The target is a translation elongation factor EFTu/EF1A C-terminal domain-containing protein from Gammaproteobacteria.

Target sequence: MNNQREPDVEALVTYLSTEDGGRKSAMYEGFSPNHLVRDDYLTSGRHEFLDKDVVYPGDTVRVNVWFITPGVYPNTLWVGREISVQEAGHVIGTAGITKIYNKVLEKSS

Starting minibinder sequence: MTLEQLRQQLREARQALRDVREMGEDEDDEYAEAYGADFAQMELDYKILIRFLRQQIRDYLRNQ

Structure prediction before any mutation:
């Protein structure tokens, strides 16, 4: 777990079941999939699972996310936005943004 | 943001890019699958950050 700075966002993540095309294996602390934060921008971020130690395909979990370069895509997120979570070029889940801690990411209203 | 702060961020981004490249060269498929890590995407992210920071420095110098 990287605790050196505040997470960028909290999200409610639904990981697809294996039958629906998600991962075949469990996910542990340090899981770092990609996120489609813009139609044209896929970026890595580390997941911290808030209510579970181990997450399985098909679970819905509250997750803290640290993106690796959040300053590059400012004003892209808002509470309630849903973005795809991807691994190796295919969707493995959906992250619904519930809190934005790093305000550079928050779309201005 | 000061010029020195921008230059420090650029140094850090370049170091992060080097680190990611080294991890990608040493990566095996088991680690990537276990943690979902995509070192190629991380490398692209840091290249974009470096380009962004270089432009910020150019803009700072133009506006002095």
């Amino acid at each position: 777990m990287n605790n050196q700075r505040e997470p960028d966002v909290e999200a409610l993540v639904t990981y697809l079941s294996t039958e629906d095309g998600g991962r075949k294996s469990a996910m542990y602390e340090g899981f770092s999939p990609n996120h489609l934060v813009r139609d044209d921008y896929l970026t890595s971020g580390r997941h911290e699972f808030l209510d579970k130690d181990v997450v399985y395909p098909g679970d819905t979990v509250r997750v803290n996310v640290w993106f690796i370069t959040p300053g590059v895509y400012p004003n892209t997120l808002w509470v309630g936005r849903e973005i795809s979570v991807q691994e190796a070029g295919h969707v493995i889940g959906t992250a619904g943004i519930t809190k934005i801690y790093n305000k550079v990411l928050e779309k201005s209203s | 943001m000061t010029l020195e702060q921008l230059r420090q961020q650029l140094r850090e981004a370049r170091q992060a890019l080097r680190d990611v490249r080294e991890m990608g060269e040493d990566e095996d498929d088991e680690y990537a699958e276990a943690y979902g890590a995509d070192f190629a995407q991380m490398e692209l992210d840091y290249k974009i950050l470096i380009r962004f920071l270089r432009q910020q420095i150019r803009d700072y110098l133009r506006n002095q």

Every structure and outcome here is a computer's prediction of the interface, and none comes from an experiment.

What happens when G36K and A37K place two lysines in the loop between the binder's second and third helices? The pair is predicted to impair binding. In the starting design, G36 lies at the edge of the target's R23, F31, S32, P33 and E87, and A37 grazes target S32. With the lysines, the binder has no reliable modelled position. Long, charged side chains may crowd this spot, or the loop may need glycine's flexibility, but neither substitution is tested alone. The starting design remains the current lead.

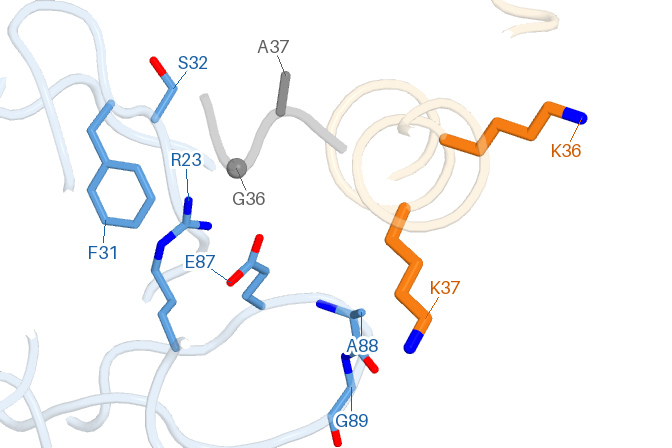
G36K and A37K laid onto the earlier pose near target R23, F31, S32 and E87, with old side chains in gray, new ones in orange and target residues in blue. These views use one predicted model apiece and draw its polar contacts as dashes; the text counts only contacts that most of the models share.

How does the binder respond to L49A, in its third helix? This substitution is predicted to improve binding. The leucine rests against target T69 and V72, while the alanine reaches only T69. Elsewhere, binder D45 gains a hydrogen bond and close contact with target Y41, and binder Q41 stops leaning on target N34. The smaller side chain may let the helix settle more favorably, which would outweigh the lost hydrophobic contact. The candidate becomes the current lead.

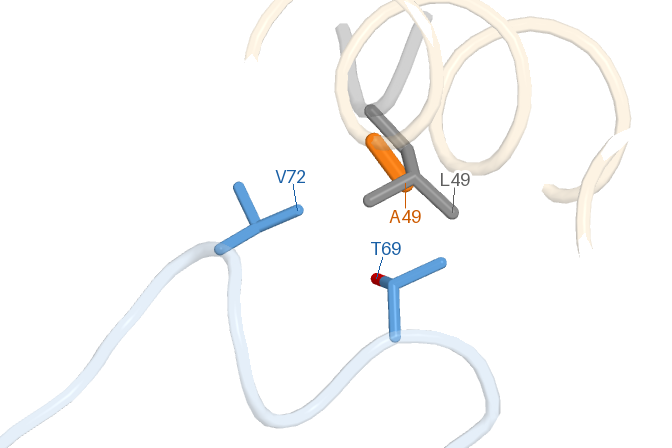
L49A beside target T69 and V72.

What comes of combining E33D in the second helix with A49Q in the third? Binding is predicted to be greatly impaired. In the current lead, binder E33 hydrogen-bonds through its backbone to target R23, and A49 sits against target T69. The candidate cannot be placed on the target with any certainty. Glutamine may be too large and polar for a site where alanine does better than leucine, though aspartate is also a poorer helix former than glutamate and could share the blame. Both substitutions are dropped.

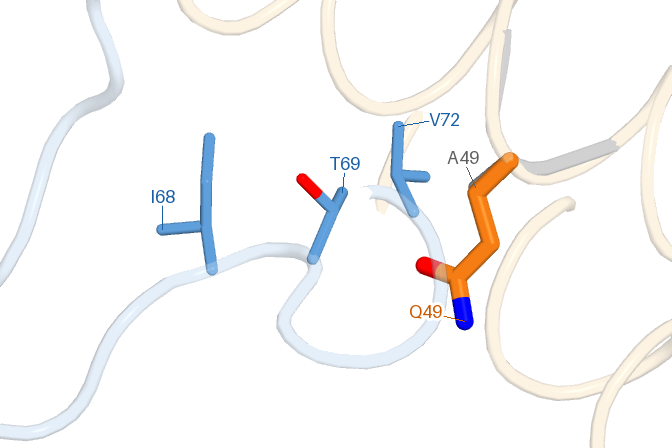
A49Q laid onto the earlier pose, with target I68, T69 and V72.

What does M1Q do at the binder's N-terminus? Predicted binding is essentially unchanged. Neither methionine nor the more polar glutamine makes a lasting contact with the target, so the interface probably has little stake in this position. The current lead keeps M1.

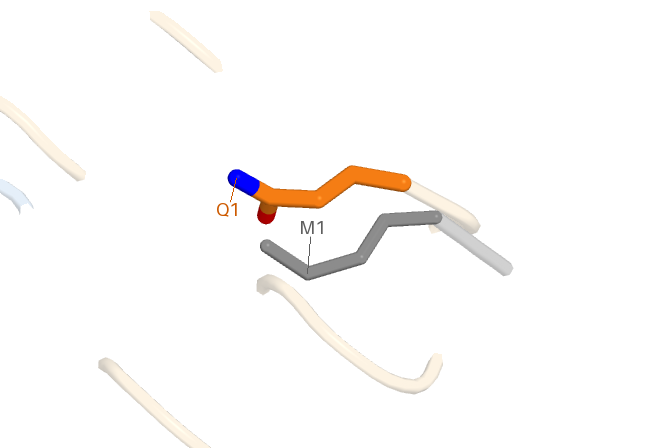
M1Q, with no target residue near enough to be drawn.

And D26L, in the loop after the binder's first helix? It too is predicted to leave binding about where it was. Trading a negative charge for a hydrophobic side chain is a large chemical change, but neither residue engages the target consistently. D26 stays.

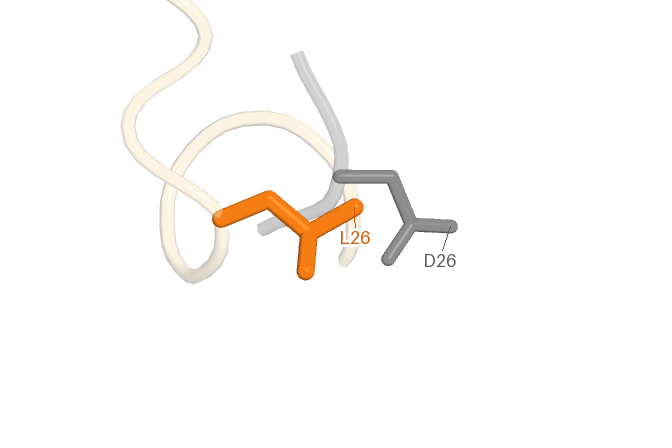
D26L, with no target residue within drawing range.

How does a candidate with D45W and F52I, both in the third helix, fare? These substitutions are predicted to impair binding severely. Binder D45 hydrogen-bonds to target Y41 and T43 and nestles against Y41, I68 and T69, while binder F52 covers target V72. After the change, no dependable binding arrangement emerges. Tryptophan is far bulkier than aspartate and cannot accept hydrogen bonds as a carboxylate does, which makes it a plausible cause. Losing the aromatic ring at 52 may also matter. Neither is kept.

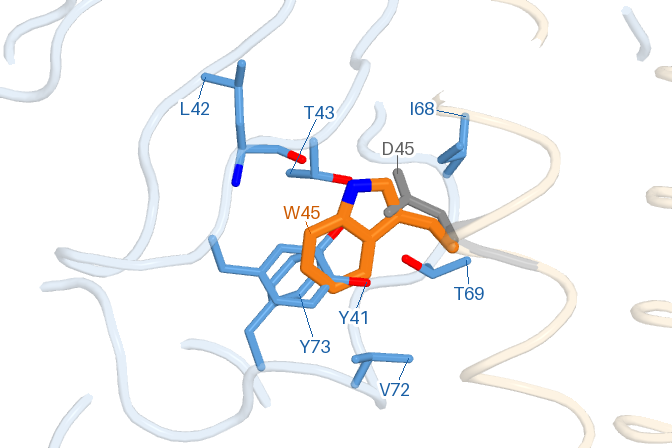
D45W laid onto the earlier pose among target Y41, T43, I68, T69 and V72.

What is the effect of Q5E in the first helix together with A37L in the loop before the third? An improvement in binding is predicted. The contacts do not explain it: binder position 5 has no stable contact with the target in either form, and L37 only brushes target S32, as the alanine did. The gain cannot be assigned to one substitution, and both pass into the current lead.

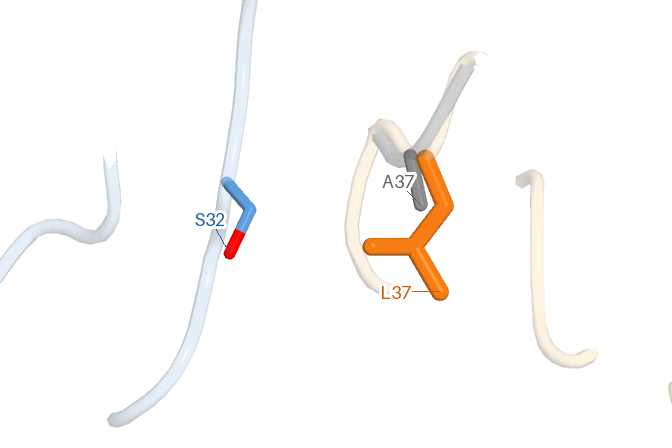
A37L next to target S32.

What follows when D45E lengthens an acidic side chain in the third helix by one carbon? The candidate is predicted to improve binding. In the current lead, D45 hydrogen-bonds to target Y41 and T43 and lies against Y41, T43 and I68. Glutamate gives up the hydrogen bond to Y41 but keeps the rest, and it adds hydrogen bonds to target T69 and the backbone of S44, along with close packing at T69. The extra reach seems to let the carboxylate bridge the target's strand at T43 and its loop at T69, where hydroxyl groups make good partners for an acid. E45 is carried forward.

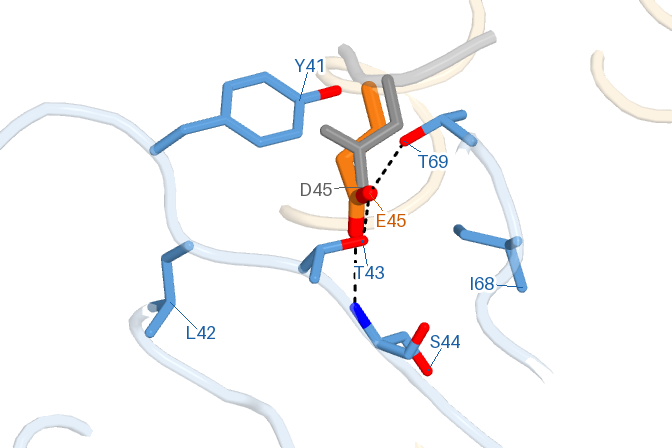
D45E among target Y41, T43, S44, I68 and T69.

What about Q41E, one turn earlier in the same helix? Little change in binding is predicted. Binder Q41 lies against target L42 and hydrogen-bonds to its backbone, whereas glutamate only skims target N34, L42, T43 and S44. A carboxylate lacks the amide's ability to donate a hydrogen bond, which may be why that bond disappears. Since the outcome hardly moves, the bond appears dispensable. The current lead retains Q41.

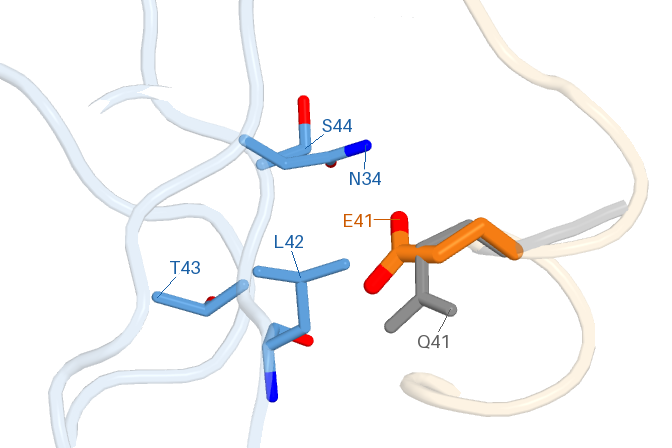
Q41E near target N34, L42, T43 and S44.

Where does Y46N, also in the third helix, leave the binder? It is predicted to impair binding sharply. The tyrosine lies across target I68 and T69. With asparagine, the binder adopts a different pose, in which N46 hydrogen-bonds to target N34. A small polar side chain cannot cover isoleucine's hydrophobic surface as a ring does, and that loss probably unseats the original arrangement. The new hydrogen bond does not appear to compensate, and Y46 stays.

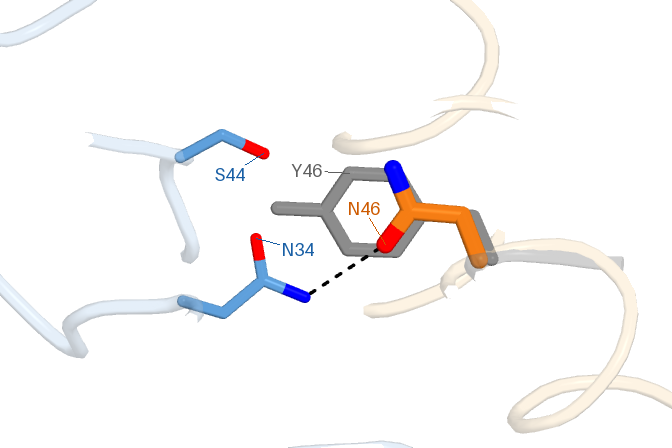
Y46N with target N34 and S44, the old binder laid onto the new pose.

What does the charge reversal E45R do in the third helix? A large impairment of binding is predicted. Binder E45 is hydrogen-bonded to target T43, T69 and the S44 backbone, and the arginine candidate finds no convincing placement at all. Arginine is longer, and its side chain donates hydrogen bonds where glutamate accepts them, so it probably fits neither the space nor the polar partners. The current lead is unchanged.

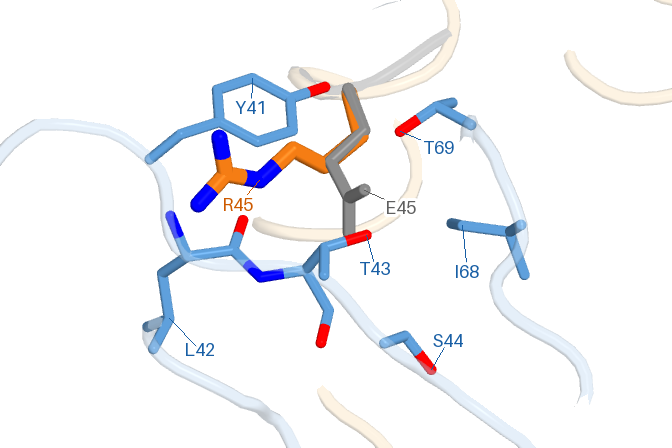
E45R laid onto the earlier pose, with target Y41, T43, S44, I68 and T69.

How do the neighboring third-helix substitutions E45Q and Y46I play out? Together they are predicted to impair binding heavily. Binder Q45 touches and hydrogen-bonds to target Y41 but loses glutamate's links to T43, S44, I68 and T69. Binder I46 still meets target I68 but no longer T69, and binder Q41 loses its packing against target L42. This suggests that a neutral amide and a branched hydrophobic residue cannot jointly stand in for the acid and the ring, though their separate costs are unknown. Both are discarded.

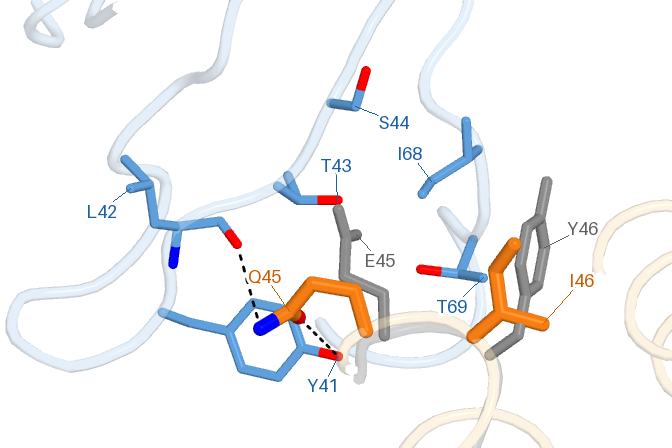
E45Q and Y46I facing target Y41, T43, S44, I68 and T69.

What results from E33A, in the binder's second helix? Binding is predicted to stay much the same. The hydrogen bond to target R23 comes from the binder's backbone, so alanine preserves it. The substitution also removes a negative charge close to target E87, but any repulsion there seems too mild to matter. E33 remains in the current lead.

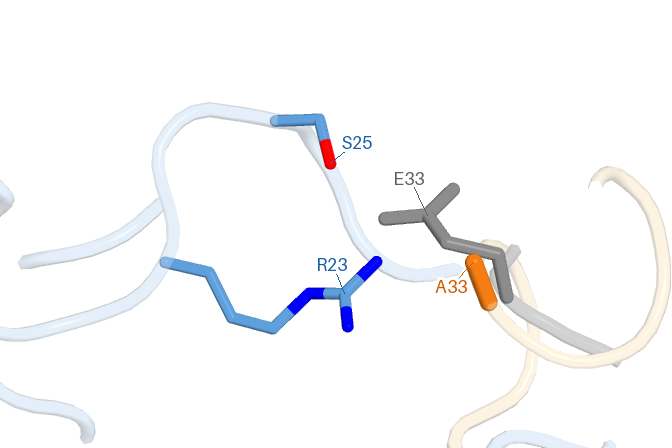
E33A near target R23 and S25.

What if Y46F and F52Y exchange the aromatic residues of the third helix? The exchange is predicted to be roughly neutral for binding. Binder F46 lies on target I68 and T69 just as tyrosine does, and binder Y52 takes over phenylalanine's contact with target V72. The rings, more than the presence or absence of a hydroxyl, appear to be what these surfaces use. The current lead keeps Y46 and F52.

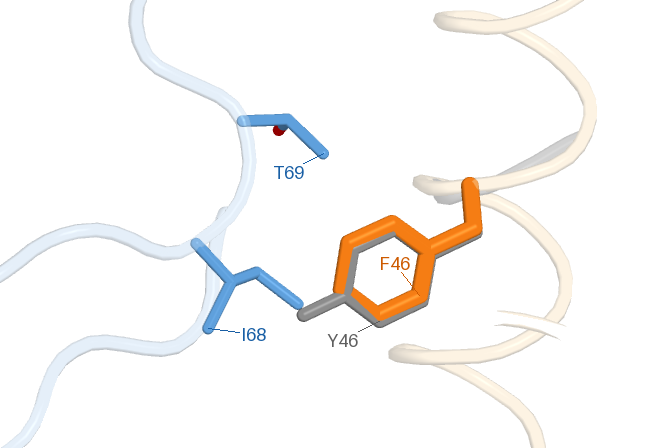
Y46F against target I68 and T69.

How does the binder take A34S in the second helix along with E45A in the third? The combination is predicted to impair binding greatly. In the current lead, A34 makes a backbone hydrogen bond to target R23, and E45 ties together target T43, S44 and T69. The candidate's position on the target becomes uncertain. Serine could in principle make the same backbone bond, while alanine can make none of glutamate's side-chain hydrogen bonds. E45A is therefore the likelier cause, although it is not isolated. Neither substitution is adopted.

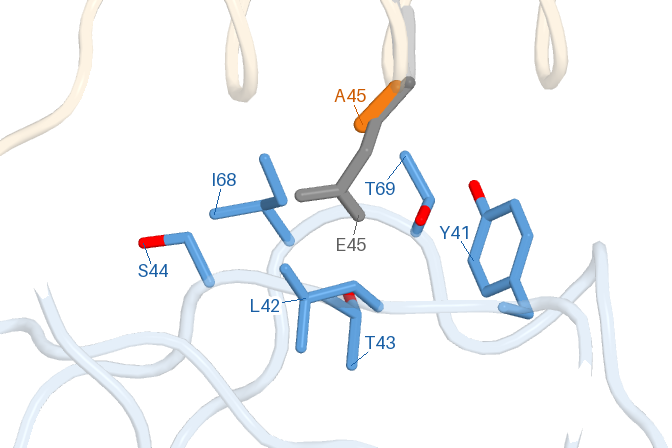
E45A laid onto the earlier pose beside target Y41, T43, S44, I68 and T69.

What happens with D38E, in the loop before the third helix, and Y46D, within that helix? Here the prediction is a severe impairment of binding. Binder D38 has only a glancing contact with target N34, while Y46 covers target I68 and T69. With both replaced, no trustworthy pose is found. A short, charged side chain facing hydrophobic I68 is the more likely problem, in keeping with Y46N, but a contribution from D38E cannot be excluded. The current lead stands.

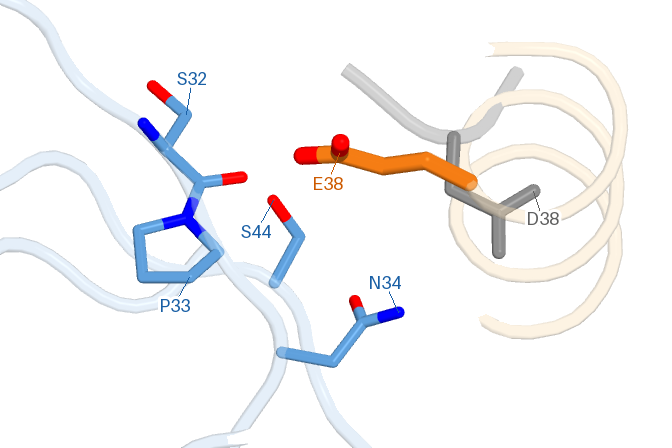
D38E laid onto the earlier pose near target S32, P33, N34 and S44.

The best design overall carries Q5E, A37L, D45E and L49A. It is predicted to bind far better than the starting design, and its interface is modelled with confidence.

Final sequence: MTLEELRQQLREARQALRDVREMGEDEDDEYAEAYGLDFAQMELEYKIAIRFLRQQIRDYLRNQ

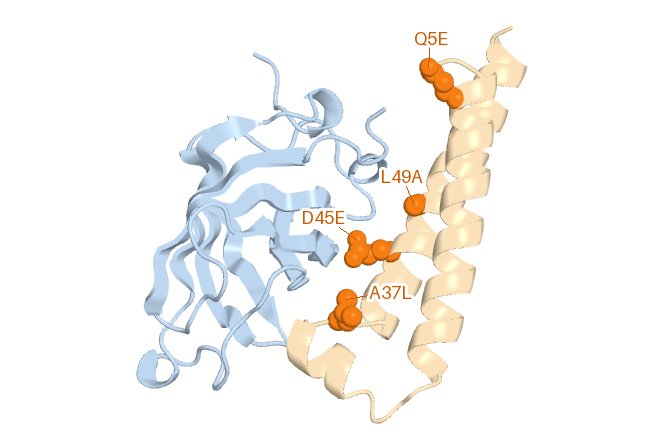
The whole final complex, with the target in pale blue, the binder in pale orange and side chains that differ from the start as orange spheres.

Against this target, the predictions favor a binder whose third helix lies across the strand at Y41 to S44 and the patch formed by I68, T69 and V72. Binder position 45 does best with glutamate, which reaches target T43, T69 and the S44 backbone. Aspartate serves less well, arginine is strongly disfavored, and candidates carrying tryptophan, glutamine or alanine there, each with a second substitution, fare badly. Position 46 favors tyrosine or phenylalanine over target I68 and T69, and small polar residues are best avoided there. Position 49 prefers small alanine to leucine, and either aromatic ring appears acceptable at 52, against target V72. Binder M42 and I48 add hydrophobic contacts, though neither is varied.

At the other end of the interface, binder residues 33 to 35 form backbone hydrogen bonds with target R23 and S32, and the side chain at 33 seems to matter little. The predictions also tolerate the changes tried at binder positions 1, 26 and 41. In the loop leading into the third helix, they favor the design with G36 and L37 and argue against a pair of lysines.